# Nanobody side chains against a CggR DNA binding domain

The target is an archaeal CggR N-terminal DNA binding domain-containing protein.

Target sequence: MVITYKLEAEMELMERHIKVLKQVILNQPVGIIKLSQILNMPEHKIRYSLRLLEQEGIIEASPSGARATKDTKKILSHLKDVLDDLERKSTRIRKEIEEIEKLEL

Starting nanobody, numbered sequentially along the chain: QVQLQESGGGLVQPGGSLRLSCAASGLTFSILGMGWFRQAPGKEREFVAMIDVRFSWTDYADSVKGRFTISRDNGKNTVYLQMDSLKPEDTAVYYCAAELPPPEDPRLPSNYASWGQGTQVTVSS

The predicted pose of the binder on its target:
Amino acid sequence: MVITYKLEAEMELMERHIKVLKQVILNQPVGIIKLSQILNMPEHKIRYSLRLLEQEGIIEASPSGARATKDTKKILSHLKDVLDDLERKSTRIRKEIEEIEKLEL
Amino acid sequence: QVQLQESGGGLVQPGGSLRLSCAASGLTFSILGMGWFRQAPGKEREFVAMIDVRFSWTDYADSVKGRFTISRDNGKNTVYLQMDSLKPEDTAVYYCAAELPPPEDPRLPSNYASWGQGTQVTVSS
Repeated sequence: MVITYKLEAEMELMERHIKVLKQVILNQPVGIIKLSQILNMPEHKIRYSLRLLEQEGIIEASPSGARATKDTKKILSHLKDVLDDLERKSTRIRKEIEEIEKLEL
Repeated sequence: QVQLQESGGGLVQPGGSLRLSCAASGLTFSILGMGWFRQAPGKEREFVAMIDVRFSWTDYADSVKGRFTISRDNGKNTVYLQMDSLKPEDTAVYYCAAELPPPEDPRLPSNYASWGQGTQVTVSS
């Protein structure tokens, strides 16, 4: 749909970043090739997710591979708060659609 | 802001080898990956290989896998392309390029901010 495709794409990308982060935490230090094998995901997508996670301070790069930082838990807690707000907004939008469906069209 | 200097091009017989070098200078702390592209006459510039500076990762075009090896000098911002088993189809101008922001697709030329002048590789009997 024209009005939802960007949101859907960004949510899929967020899910990918979280999948990658989970495997970093479980296997740290860990590199792109191993993460690609674990997740059955193209290496360039793993690289992109790791770079964005590093830019946010959630992970750090090293010659030994990616690992979590001291700030990982705090940043994830903030992400959960953002997701809670999105859930509330989604619920509000659904209710507005239900109201529209009750109108004479 | 980043300067790239290529070397090592030349004329070689089919089945021969060449080693290209690319030295980066200037504001090199911002480089996230370095790569090689090539352009034959009348064709679009195409991806050859790249190496990620931060995560020790390489990517190769299918046409060169197993024949070409990209590497870099630890701490020296110099990247090499070892080209073995060269074919006439490898004849092109080879360009070194540097990545600044991380793209999802490192194979697109538009994702590279800095370019060398190019070095000619000719594979001919």

Every structure here is computed, and every verdict on binding rests on a prediction rather than a measurement.

## Around the target's R47 and E54

The first mutant is G33Y+E99S. In the starting design, our first parent, G33 in CDR1 just grazes the target's R47, while E99 in CDR3 forms a salt bridge with it. Predicted binding seems far weaker than the parent's. The model cannot place this mutant reliably, so there are no new contacts to read. Serine gives up the charge pairing and tyrosine adds a ring where there was no side chain; either could be responsible.

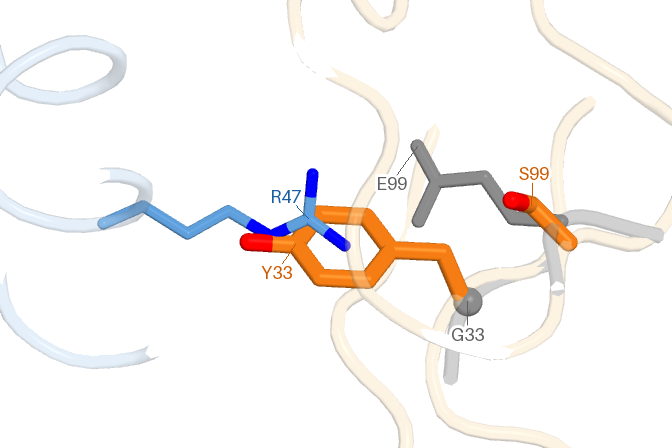
G33Y+E99S laid onto the parent's pose near target R47, with old side chains gray, new ones orange and target residues blue. Dashes in these pictures mark polar contacts in a single prediction; the text counts only contacts that most of the models share.

Next comes R54L+F55W+P103S. In CDR2, R54 pairs with target E54, and F55 lies against target I32, L50, R51, E54 and A61; P103 in CDR3 brushes target R47 and Y48. The model says these swaps greatly strengthen the interface, and this mutant becomes the parent.

L54 trades the salt bridge for packing against target R51, E54 and A61. W55 leaves target R51 but reaches I59 and A66 in the target's strands. S103 remains peripheral, and binder P106 slips away from target H44. Fuller coverage of a largely nonpolar patch probably explains the gain, though no swap is tested alone.

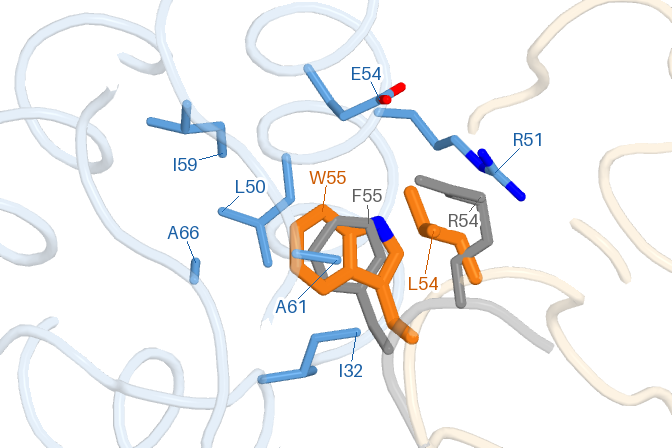
F55W and R54L with target I32, L50, R51, E54, I59, A61 and A66.

In L32T+D52R+S103T, the CDR1 swap replaces a leucine that rests on target R51 and shares a backbone hydrogen bond with it. D52 in CDR2 bridges target R47 and R51, and S103 skims target R47 and Y48. Applied to the parent, the combination is predicted to strongly disfavor binding. No dependable pose emerges. A positive charge beside two target arginines is a likely culprit, although the threonines may contribute.

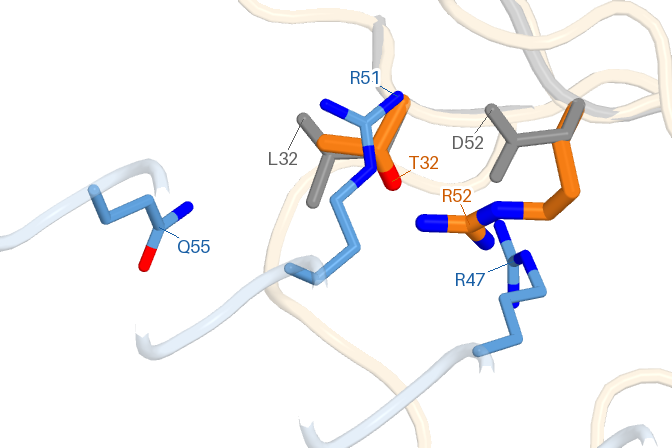
D52R and L32T laid onto the parent's pose, with target R47, R51 and Q55.

D52E+W55Y+E99T alters both acids that pair with target R47, along with the tryptophan covering the patch around target I32 and L50. Built from the same parent, it is predicted to be much the weaker binder. Its position on the target is uncertain. Glutamate keeps the charge at 52 but lengthens its reach, tyrosine offers a smaller ring, and threonine cannot form a salt bridge; their effects cannot be separated.

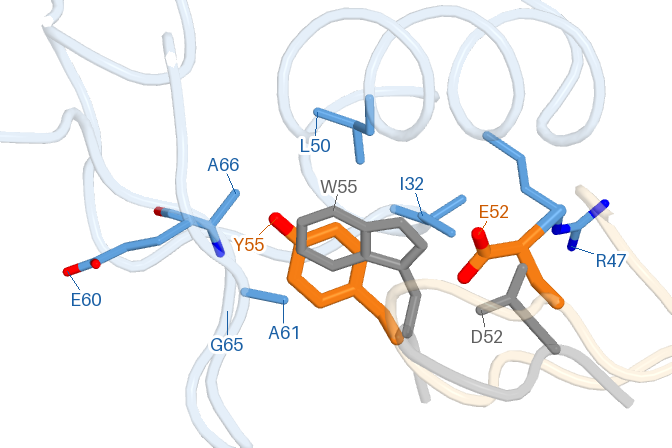
W55Y and D52E with target I32, R47, L50, E60, A61, G65 and A66.

## The nonpolar patch and the Y48 side

W55M+E104Y changes the patch-covering tryptophan and E104 in CDR3, which forms a salt bridge with target R16 and leans on target Y48. Given these swaps, the model expects diminished binding. M55 touches target I32, L50, R51 and A61 but lets go of E54, I59 and A66. Y104 keeps target Y48 and loses the salt bridge, while binder D52 and L54 also shed some packing. Both reduced coverage and the missing charge plausibly matter.

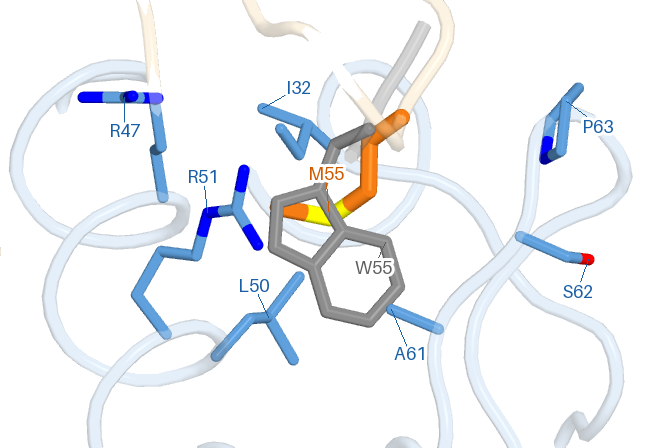
W55M with target I32, R47, L50, R51, A61, S62 and P63.

D52P+P102A+P106L replaces the aspartate bridging target R47 and R51, plus two CDR3 prolines: P102 sits against target Y48 and L52, and P106 only grazes target H44 and R47. Computed binding seems far weaker than the parent's. The model settles on no convincing arrangement. Besides removing a charge, these swaps change where prolines restrain the backbone, which may reshape both loops.

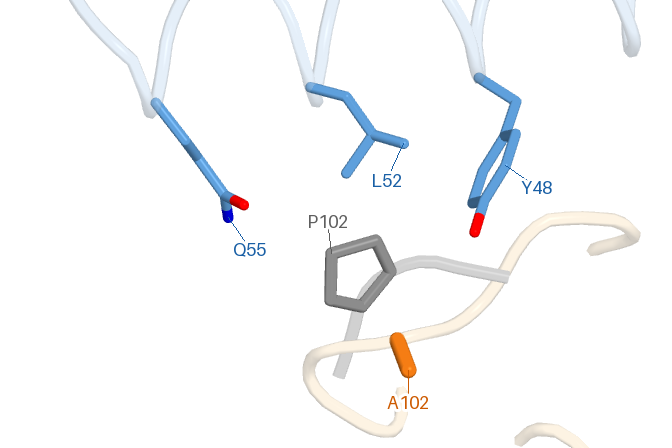
P102A laid onto the parent's pose, with target Y48, L52 and Q55.

D52A+S103Q changes the same aspartate and the serine at the fringe of target R47 and Y48. The model says the pair sharply weakens the interface. It yields no trustworthy complex. Since S103 makes so little contact, the loss of D52's salt bridges is the simpler explanation, but the longer glutamine could also crowd the target.

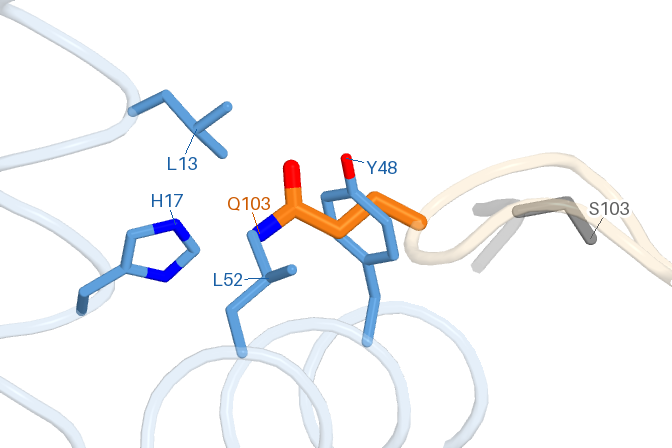
S103Q laid onto the parent's pose, with target L13, H17, Y48 and L52.

W55L+S103P replaces the tryptophan spanning the target's patch from I32 to the strands, and restores proline at the lightly touching position 103. Applied to the parent, it is expected to disfavor binding heavily. L55 meets target I32, L50, R51 and A61 but not E54, I59 or A66, and binder L32 loses its backbone hydrogen bond to target R51. P103 stays marginal, so the smaller side chain at 55 is the more visible problem.

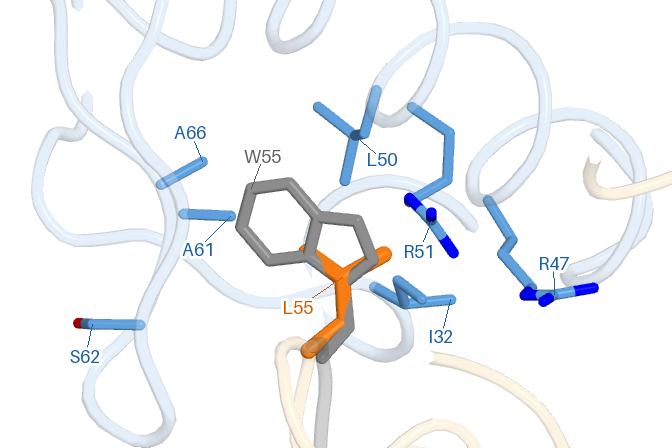
W55L with target I32, R47, L50, R51, A61, S62 and A66.

W55L+E104D combines that same swap on the patch with a shortening of the acid that contacts target R16 and Y48. It is modelled as a weaker binder than the parent, by a smaller margin than the previous mutant. D104 keeps both partners, whereas L55 holds only target I32, L50 and A61.

Elsewhere, binder L54 shifts from target E54 toward S62, binder S56 hydrogen-bonds to the backbone of target P63, and binder P106 regains target H44, while D52 loses packing against target R47. The new contacts apparently do not make up for the tryptophan: being hydrophobic seems insufficient at 55 without its breadth.

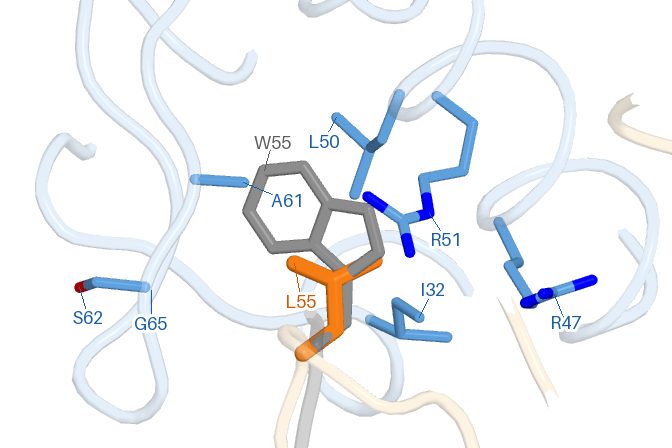
W55L with target I32, R47, L50, R51, A61, S62 and G65.

## The helix carrying R47 and R51

L54S+S103D changes the leucine lying against target R51, E54 and A61 and the serine that brushes target R47 and Y48. Given this pair, the model expects greatly diminished binding. It finds no reliable placement. Serine offers little of leucine's nonpolar surface, and another acid beside binder E104 may be awkward to accommodate, but both explanations are conjecture.

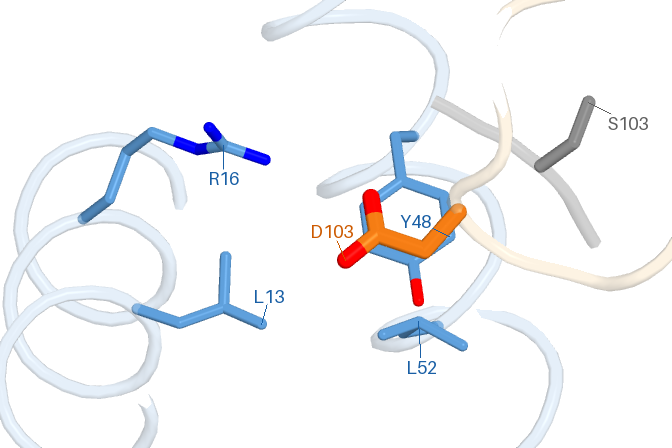
S103D laid onto the parent's pose, with target L13, R16, Y48 and L52.

L32F+M50I+E99K involves three neighbors of the target's arginines: L32 rests on target R51, M50 in CDR2 grazes target R47, and E99 pairs with R47. Predicted binding seems far below the parent's. The docking is too uncertain to interpret. Lysine would turn an attraction to target R47 into repulsion, a plausible cause even though the other swaps cannot be cleared.

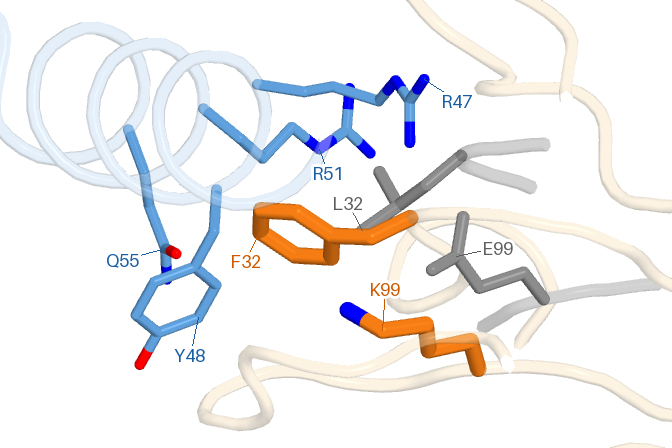
L32F and E99K with target R47, Y48, R51 and Q55.

G33W+W55H+E104H changes the glycine next to target R47, the tryptophan on the nonpolar patch and the acid paired with target R16. The model says the interface is severely weakened. No credible pose remains. Histidine is smaller and more polar than tryptophan and lacks glutamate's negative charge, while tryptophan at 33 may simply not fit.

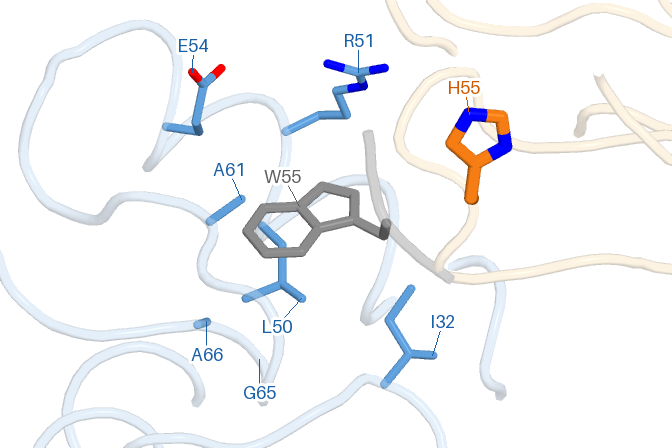
W55H laid onto the parent's pose, with target I32, L50, R51, E54, A61, G65 and A66.

D52N+S103A+E104S neutralizes the acid facing target R47 and R51 and the one facing target R16, and trims the peripheral serine. Applied to the parent, these swaps strongly disfavor binding in the prediction. The model cannot position the nanobody with confidence. Asparagine nearly matches aspartate in shape, which suggests that charge matters, though the loss could come from 52, 104 or both.

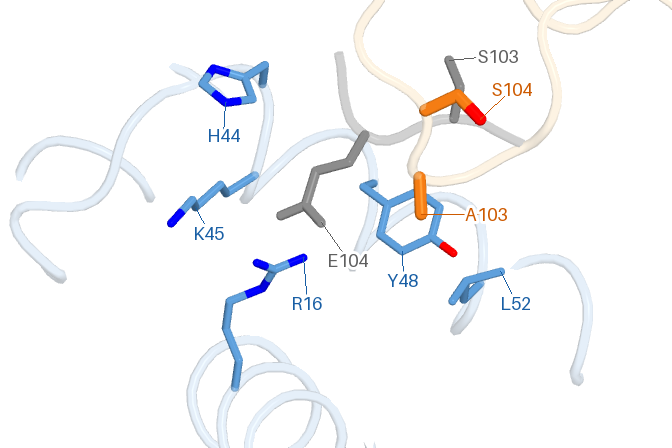
E104S and S103A laid onto the parent's pose, with target R16, H44, K45, Y48 and L52.

D52Y+P102D replaces the aspartate between the target's arginines and the proline against target Y48 and L52. Built from the parent, it is computed to be by far the weaker binder. Again there is no dependable structure. The net charge is unchanged, but the acid now sits where a nonpolar contact was, so the placement of charge probably counts for more than the total.

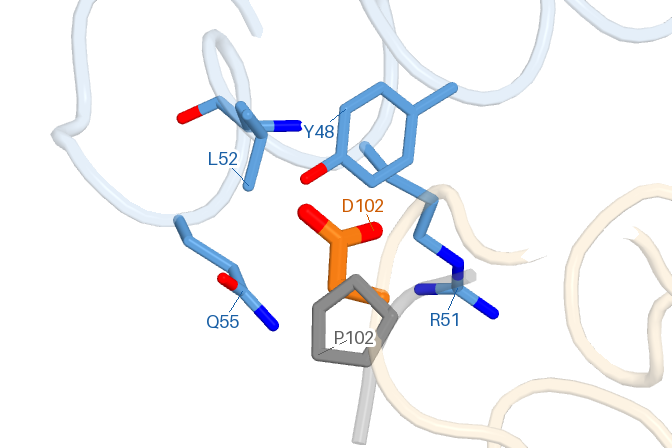
P102D laid onto the parent's pose, with target Y48, R51, L52 and Q55.

L32F+G33L+E99L puts nonpolar side chains in place of the leucine on target R51, the glycine near target R47 and the glutamate paired with R47. Given these swaps, the model expects much poorer binding. The pose is unresolved. Leucine at 99 cannot balance an arginine's charge, and the added bulk in CDR1 may hold the nanobody away from the helix.

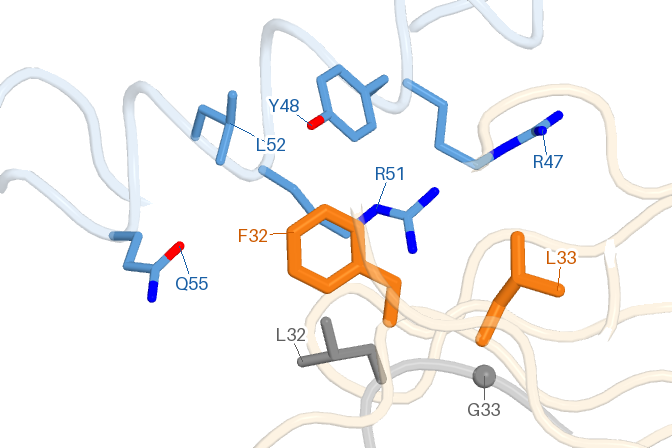
L32F and G33L with target R47, Y48, R51, L52 and Q55.

## CDR1 and CDR2 beside R51

L54I+W55L+P106K changes the CDR2 pair that share target E54 and A61, and the proline skimming target H44 and R47. Modelled binding seems far weaker than the parent's. No well-defined complex results. Leucine at 55 has already accompanied predicted losses; isoleucine's branching near the backbone, or a lysine near target R47, might add to the damage.

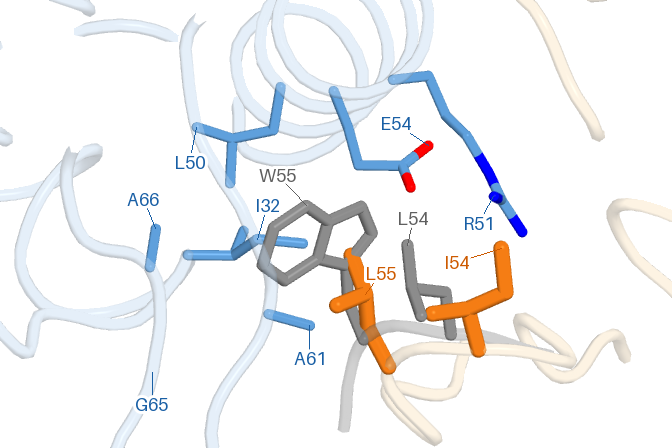
W55L and L54I laid onto the parent's pose, with target I32, L50, R51, E54, A61, G65 and A66.

G33A+V53L adds a carbon to each of two residues that make only glancing contact, G33 with target R47 and V53 in CDR2 with target R51. The model says the pair strengthens the interface, and this mutant becomes the parent. Both new side chains remain marginal, but binder W55 now also lies against target R51. The contacts explain little of the gain; the swaps may subtly settle the loops, and neither can be credited alone.

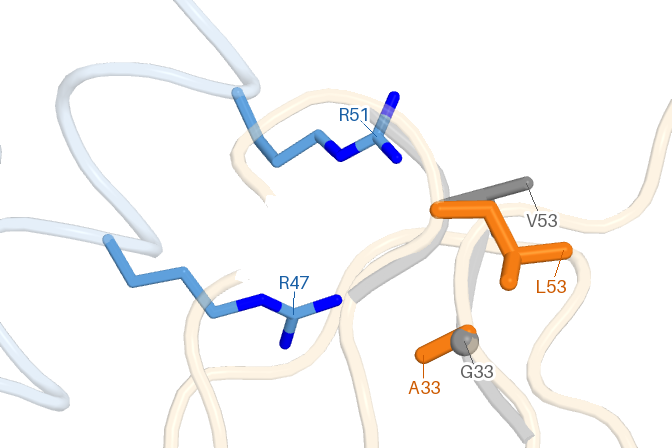
G33A and V53L with target R47 and R51.

## What this target wants

The best design carries G33A+V53L+R54L+F55W+P103S. Its interface is modelled with confidence, and it is predicted to bind far better than the start.

Final sequence: QVQLQESGGGLVQPGGSLRLSCAASGLTFSILAMGWFRQAPGKEREFVAMIDLLWSWTDYADSVKGRFTISRDNGKNTVYLQMDSLKPEDTAVYYCAAELPPSEDPRLPSNYASWGQGTQVTVSS

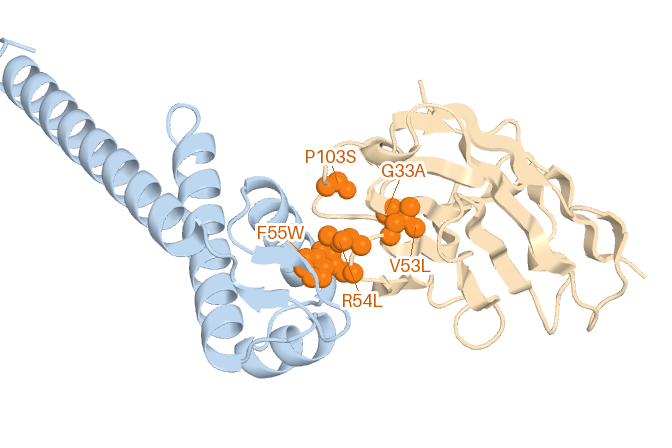
The whole final complex, with the target pale blue, the binder pale orange and side chains that differ from the start as orange spheres.

The predictions favor acids placed against the target's arginines: binder D52 for R47 and R51, E99 for R47, and E104 for R16. Every mutant altering 52 or 99 loses its reliable pose, though always with other swaps present. Aspartate at 104 can keep the salt bridge.

They also favor broad nonpolar coverage. Binder W55 spans target I32, L50, R51, E54, I59, A61 and A66, with binder L54 alongside. Binder W57, never varied, covers target I32, E43, H44 and R47 and hydrogen-bonds to E43. Binder L32 holds target R51, and binder P102 rests against target Y48, L52 and Q55. At the margins, the favored design has alanine at 33, leucine at 53 and serine at 103.

On this computed evidence, avoid neutralizing or reversing the three acids, shrinking the side chain at 55, or putting anything bulky at 33.